# Substitutions in a nanobody against a DUF3224 domain-containing protein

The site on this DUF3224 domain-containing protein posed a problem of mixed chemistry. Built mostly from strands, it set methionines, prolines and aromatic rings beside polar side chains and backbone groups, so a binder had to cover nonpolar surface without depriving polar atoms of partners. All structures and binding effects described here were computed, not measured.

Target sequence: MTISKSATGSFTIDMTPAPTDLPGAARFDFTKQWSGELEGTGQGYMFSAGNPAAGRAGYVAQEVFEGRIDGRSGTLIFHQLGQMVSGSASQRYEIAPGSGTSELEGITGTLSVEVVDGQHRVTLSYAIG

Starting nanobody (VHH): EVQLVESGGGLVKPGGSLRLSCAASGFTDVILLMAWFRQAPGKEREFVSAIKDTGKTYYADSVKGRFTISRDNAKNSLYLQMNSLRAEDTAVYYCAALVSLGDGNPIVYWGQGTLVTVSS

Structure prediction before any mutation:
């Protein structure tokens, strides 16, 4: 039985429009600087769809994290799926299974994000097994 | 209610200029960037230019040196100055805003578009 751990941190994000041939999609590439109990950098792609003015929109993202989580060094991949339906937003934000390297090998987990005063604050619930 | 409303489109001859405006209203979340995209008849929507909340600007290669994006933070308005227009710039131009919702969910809002026609 694996006991879940918690790590808290924050990130800044720099998003840049990028070209895509996918119909109906808009692509943004991004970098992150992670601070706190998650510390390091992120680099990823995001594809959005829909228009939230009609109450329906969504996005997917994949990010490569390189750094430390609770002092454990390595890389991993975050996956995100976000949706807005009838103006109500939801998000799945998780570590891609099998993506961890080095001291992060075997890591699994989920993230939640709260934006407070323009700051992205993150709680990661994770296990290494 | 969040709205993005574009204006300033029209018919212009090659080599001419137009200035597009986008009025943004109803936003209560953090706007990470505002942008212009365009969609020509029979083509996919493509990126034109963006400006971040920091003032940093980005341009597609096809418009660099001809288009200038700017923003009036007090009016929450976005502008695109288009000079040296070419026939291939003919498109519906869309204003977009990338925001971060309270749960960190990045969402892109779109306007309804304004038509720019570049023709002899």
């Amino acid at each position: 039985m694996t006991i879940s751990k918690s790590a808290t941190g924050s990130f800044t994000i720099d998003m840049t429009p990028a070209p895509t041939d996918l119909p109906g999609a808009a692509r943004f590439d991004f970098t992150k600087q992670w601070s706190g109990e998650l510390e390091g950098t992120g680099q990823g792609y995001m594809f959005s769809a829909g228009n939230p003015a009609a109450g329906r929109a969504g996005y997917v993202a994949q990010e490569v994290f390189e750094g430390r989580i609770d002092g454990r060094s390595g890389t991993l991949i975050f996956h995100q799926l976000g949706q807005m339906v009838s103006g109500s937003a939801s998000q799945r934000y998780e570590i891609a299974p099998g993506s961890g390297t080095s001291e992060l090998e075997g890591i699994t987990g989920t993230l939640s994000v709260e934006v407070v005063d323009g700051q992205h604050r993150v709680t990661l619930s994770y296990a290494i097994g | 209610e969040v709205q993005l409303v574009e204006s300033g489109g029209g018919l212009v001859k090659p080599g001419g200029s137009l200035r597009l405006s986008c009025a943004a209203s109803g936003f209560t979340d953090v706007i990470l960037l505002m942008a212009w995209f365009r969609q020509a008849p029979g083509k996919e929507r493509e990126f034109v230019s963006a400006i971040k909340d920091t003032g940093k600007t980005y341009y597609a290669d096809s418009v660099k040196g001809r288009f200038t994006i700017s923003r009036d933070n007090a009016k929450n308005s976005l502008y695109l100055q288009m000079n040296s227009l070419r026939a291939e710039d003919t498109a519906v131009y869309y204003c977009a805003a990338l925001v971060s919702l309270g749960d960190g969910n990045p969402i892109v809002y779109w306007g309804q578009g304004t038509l720019v026609t570049v023709s002899s």

Numbering ran sequentially along each chain, not by an antibody scheme. Each step was made on, and compared with, the baseline, meaning the best design up to then.

## Step 1: Y109F

Binder Y109, in CDR3, rested against target helix residues P52 and A53. For this binder, Y109F was predicted to be binding-neutral. Phenylalanine kept only the P52 contact, while binder W110 gained a hydrogen bond to the target G50 backbone. The hydroxyl seemed dispensable, but the baseline stayed unchanged.

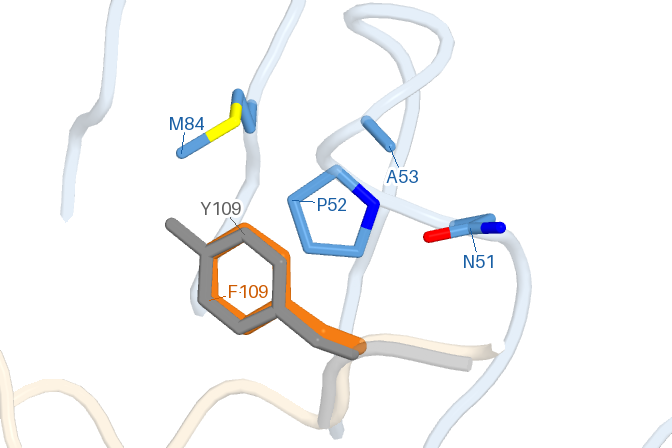
Y109F, with the old side chain in gray, the new one in orange and target N51, P52, A53 and M84 in blue. The close-ups each come from a single predicted structure, whose polar contacts are dashed; some don't hold up in repeat predictions, and the text doesn't count them.

## Step 2: L32R/S100D

Binder L32, in CDR1, grazed target M15, and S100, in CDR3, hydrogen-bonded to target H120. As modelled, the L32R/S100D variant may well have bound as tightly as the baseline. Arginine hydrogen-bonded to the target I13 backbone, and aspartate both bonded to and leaned on H120. Lost packing at binder L33 and Y109 perhaps offset these gains. Neither substitution was kept.

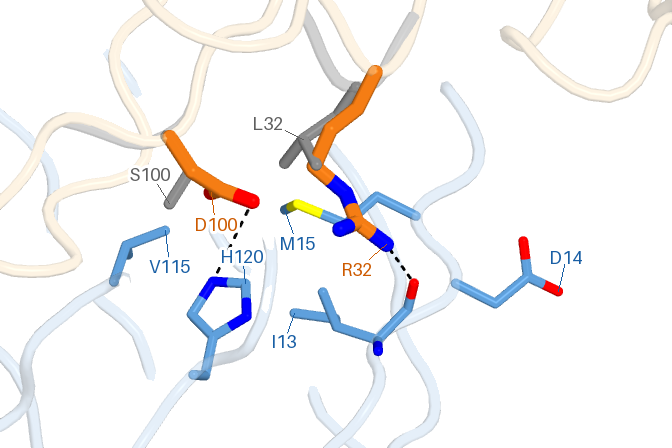
L32R/S100D with target I13, D14, M15, V115 and H120.

## Step 3: L33Y

Binder L33, in CDR1, lay against target P17 and F28. For binding to the target, L33Y was predicted to be very harmful, and it was dropped. The variant could not be placed reliably, so its contacts were unknown. The larger, more rigid side chain may not have fitted.

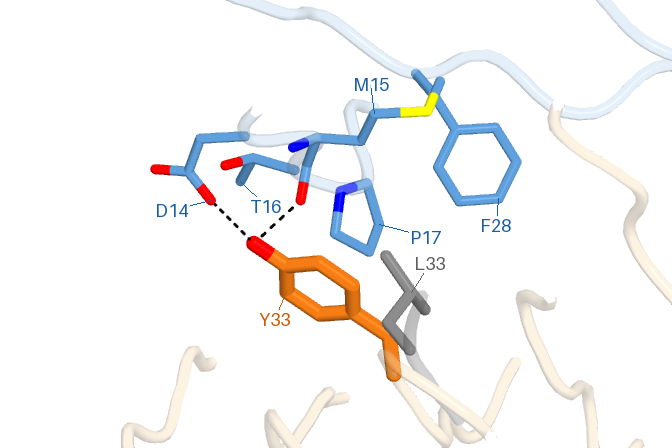
L33Y with target M15, T16, P17 and F28.

## Step 4: Y109A

This substitution removed the binder ring that lay on target P52 and A53. Y109A hindered predicted binding and was set aside. Alanine still reached P52, and binder L101 met target M84, but binder S100, G102 and N105 lost hydrogen bonds to the target. Since phenylalanine had been tolerated, the ring may have helped position CDR3.

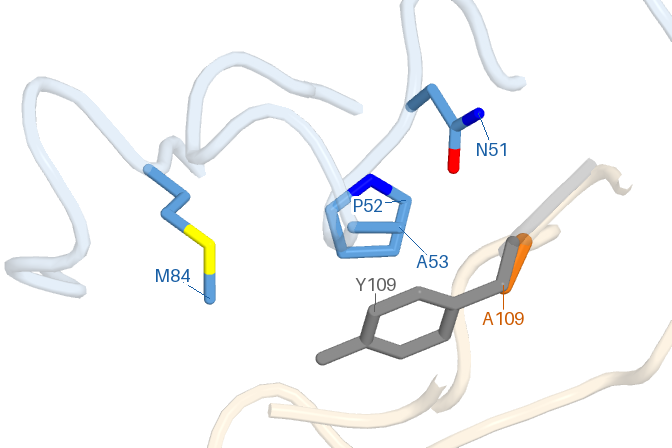
Y109A with target N51, P52, A53 and M84.

## Step 5: V108L

Binder V108, in CDR3, contacted target F28 and S48. Taken alone, the V108L variant was expected to bind about as tightly as the baseline. Leucine kept only F28; elsewhere, binder Y58 reached target P17 and binder Y109 left target A53. A slightly larger aliphatic group apparently fitted, though valine stayed.

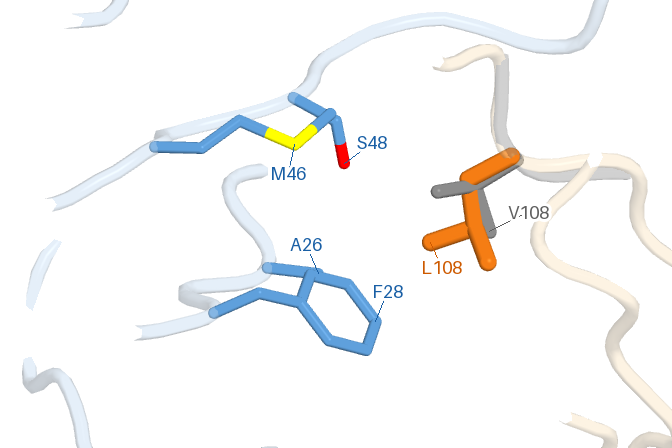
V108L with target A26, F28, M46 and S48.

## Step 6: Y58F

Binder Y58, in CDR2, leaned on target T16. For modelled binding, Y58F was inconsequential. Phenylalanine made the same contact, suggesting that the hydroxyl added little. The baseline stood.

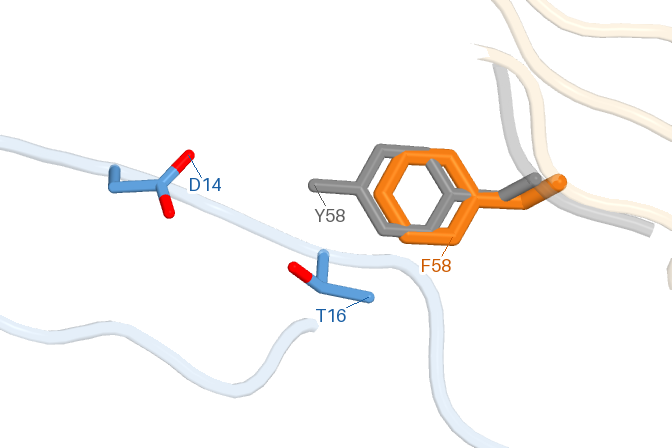
Y58F with target D14 and T16.

## Step 7: G104A/V108T

In CDR3, binder G104 skimmed target Q91, V113, V115 and H120, while binder V108 sat against target F28 and S48. G104A/V108T was predicted to hinder binding and was discarded. Alanine pressed on V113, and threonine traded valine's packing for a hydrogen bond to S48. Either lost nonpolar contact or reduced loop freedom could have been responsible.

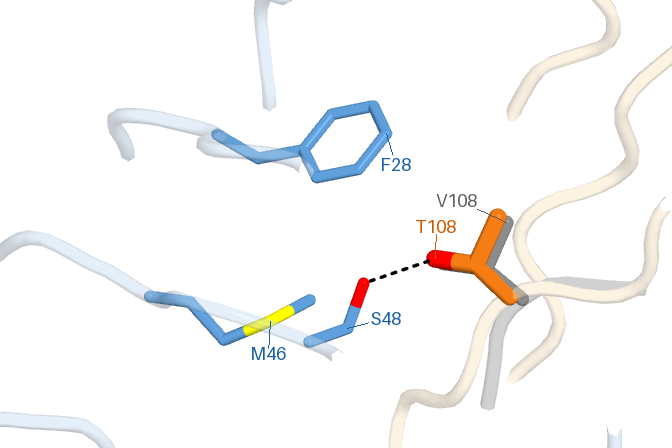
V108T with target F28, M46 and S48.

## Step 8: I107Y

Binder I107, in CDR3, touched target P52 and A57. Taken alone, the I107Y variant was predicted to bind more tightly than the baseline. Tyrosine kept both contacts, extended to target G58, Y59 and M84, and hydrogen-bonded to the target Q83 backbone. A broad ring with a polar tip probably suited this patch, outweighing the bond lost between binder N105 and the target S90 backbone. I107Y entered the baseline.

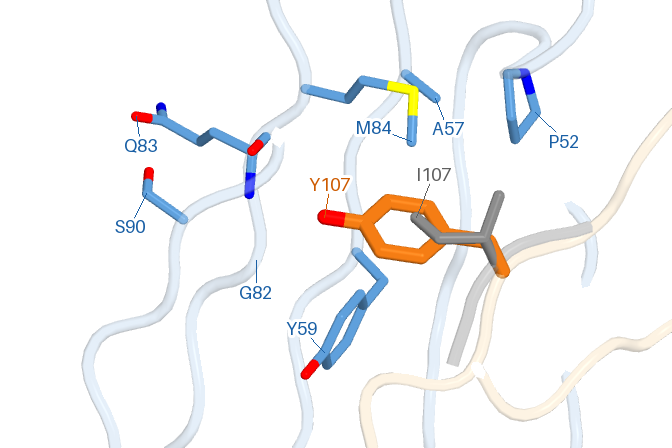
I107Y with target P52, A57, Y59, Q83 and M84.

## Step 9: K52L/Y58V

In CDR2, binder K52 formed a salt bridge with target D14, hydrogen-bonded to the target M15 backbone and touched T16. Binder Y58 covered target T16 and P17. For predicted binding, K52L/Y58V was inconsequential, and it was not retained. Leucine only brushed D14 and M15, and valine kept T16. The salt bridge may have been worth little, as is common where water competes for the charges.

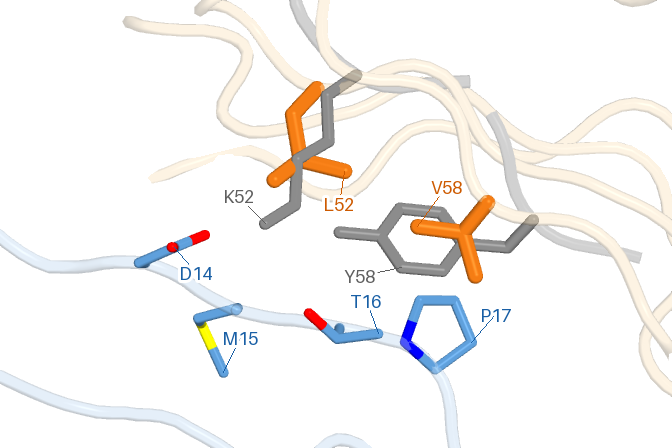
K52L/Y58V with target D14, M15, T16 and P17.

## Step 10: N105Y

In this baseline, binder N105 in CDR3 lay against target Y59 and Q91 and hydrogen-bonded to both. N105Y was computed to be binding-neutral. Tyrosine kept the packing without the bonds, which suggested that they offered little net benefit. It was not carried forward.

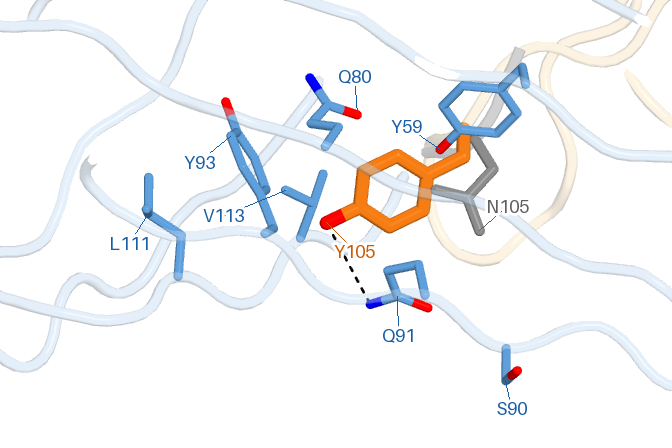
N105Y with target Y59, Q80, S90 and Q91.

## Step 11: Y58N/G102D

Binder Y58 rested on target T16 and P17, and binder G102, in CDR3, shared a backbone-to-backbone hydrogen bond with target V115. By prediction, the Y58N/G102D variant may well have bound more tightly than the baseline, which it replaced. Asparagine scarcely reached T16, aspartate preserved the backbone bond, and binder K52 moved its hydrogen bond from the target M15 backbone to T16. These contacts did not explain the gain, and neither substitution could be credited separately.

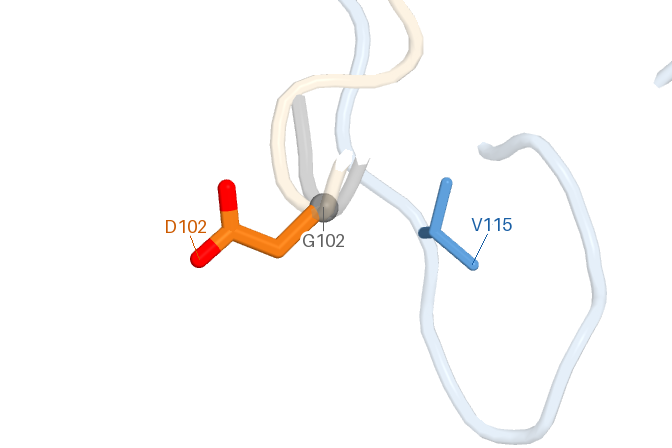
G102D with target V115.

## Step 12: D103W/Y109W

Binder D103, in CDR3, had marginal contact with target A89, V113 and E114, while binder Y109 lay on target P52 and A53. For binding to the target, D103W/Y109W was predicted to be harmful, and it was rejected. W103 found no stable partner, whereas W109 kept the helix contacts. Binder P106 gained packing, but L33, K52 and N105 each lost some. The bulk of either tryptophan may have shifted the binder.

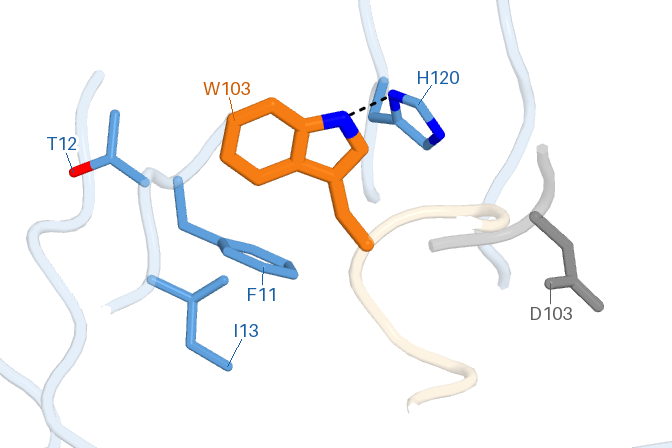
D103W, with the old binder laid onto the new pose, and target F11, T12, I13 and H120.

## Step 13: G104R

Binder G104 lightly touched target V113, V115 and H120. For this binder, G104R greatly hindered predicted binding, so glycine stayed. Arginine merely grazed target Y59 and Q91, binder S100 and D102 lost their bonds to target H120 and V115, and binder L33 left target F28. The loop probably needed glycine's small size or backbone freedom, consistent with G104A/V108T.

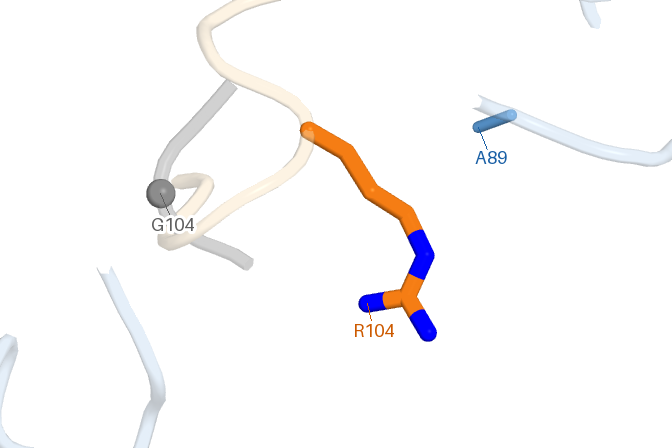
G104R, with the old binder laid onto the new pose, and target A89.

## Step 14: N105A

This substitution removed the binder amide that hydrogen-bonded to and lay against target Y59 and Q91. Taken alone, the N105A variant was expected to bind more tightly than the baseline, and it was adopted. Alanine kept contact with Y59, and binder P106 reached target M15. The amide's bonds may not have repaid the cost of shedding water, and a methyl group, unlike tyrosine's ring, perhaps let the loop settle closer.

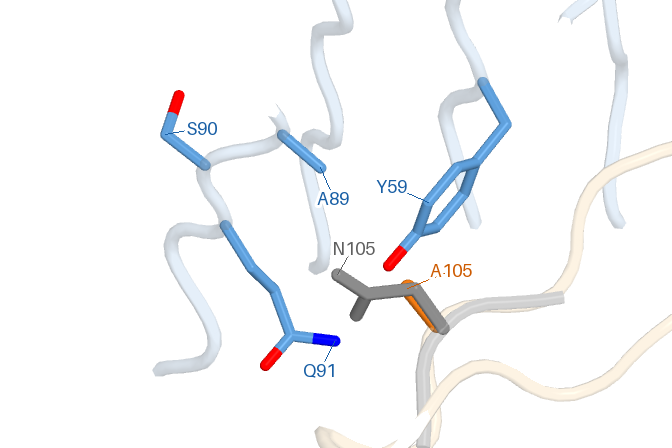
N105A with target Y59, A89, S90 and Q91.

## Step 15: K52L/Y107H

Binder K52 paired with target D14 and bonded to T16, while binder Y107 spanned target P52, A57, G58, Y59 and M84 and bonded to the Q83 backbone. For computed binding, K52L/Y107H was harmful, and it was dropped. Leucine lost lysine's polar contacts, and histidine retained only P52, A57 and Y59. Binder L33 replaced P106 against target M15. The earlier tolerance of K52L/Y58V pointed toward the shorter ring as the cause, although Y107H was never isolated.

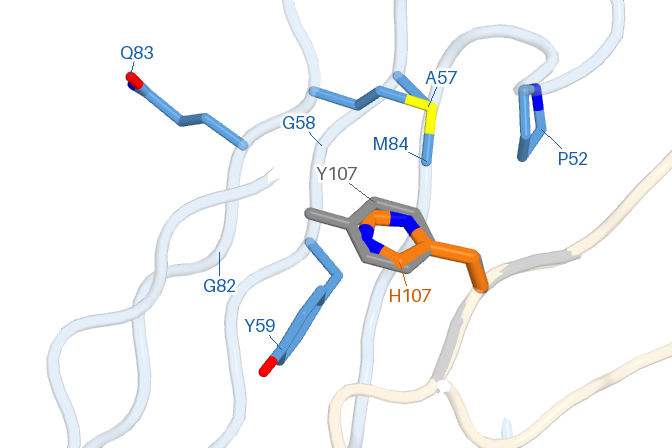
Y107H with target P52, A57, G58, Y59, Q83 and M84.

## Step 16: L101K/D102I

In CDR3, binder L101 brushed target M84, A89 and V115, and binder D102 held the backbone bond to V115. L101K/D102I was predicted to be binding-neutral and was not kept. Lysine stayed peripheral, while isoleucine preserved the bond and added packing against V115. A contact made through the backbone apparently accommodated very different side chains.

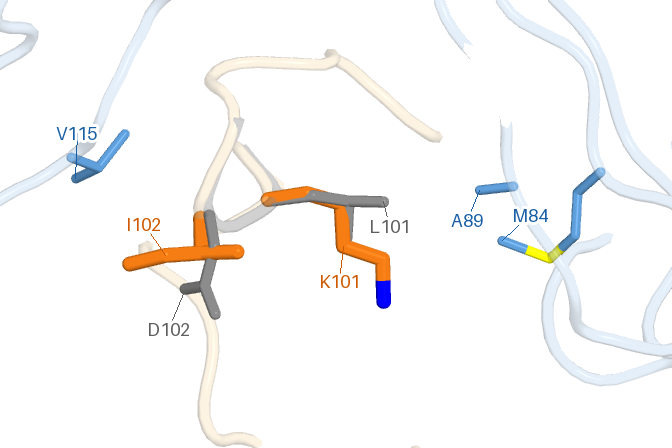
L101K/D102I with target M84, A89 and V115.

## Y58N/G102D/N105A/I107Y

The best design carried Y58N/G102D/N105A/I107Y. It was predicted to bind far better than the start, with a confidently modelled interface.

Final sequence: EVQLVESGGGLVKPGGSLRLSCAASGFTDVILLMAWFRQAPGKEREFVSAIKDTGKTNYADSVKGRFTISRDNAKNSLYLQMNSLRAEDTAVYYCAALVSLDDGAPYVYWGQGTLVTVSS

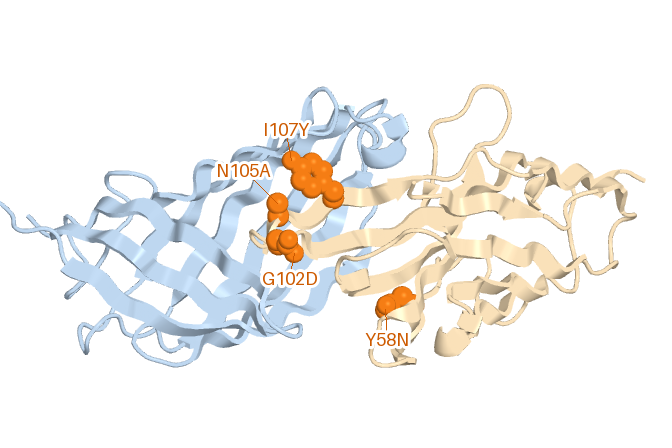
The whole final complex, with the target in pale blue, the binder in pale orange and side chains that differ from the start as orange spheres.

## What the predictions favored

The modelled interface rested mainly on CDR3. The predictions favored tyrosine at binder position 107, reaching from target P52 to M84 and bonding to the Q83 backbone, and a small alanine at 105 against target Y59. Binder 108 accepted valine or leucine against target F28, and binder 109 accepted tyrosine or phenylalanine against target P52. Binder S100 and the backbone at 102 supplied hydrogen bonds to target H120 and V115. Binder L98, P106 and W110 added packing but were never varied.

Binder positions 52, 58, 101 and 102 appeared more permissive, and N58 with D102 was favored as a pair. The predictions argued most strongly against replacing binder L33 with tyrosine or G104 with arginine, and also against removing the ring at 109. G104A/V108T, D103W/Y109W and K52L/Y107H were disfavored as pairs. Overall, predicted binding seemed to depend more on well-fitted packing and an undisturbed CDR3 than on extra side-chain hydrogen bonds.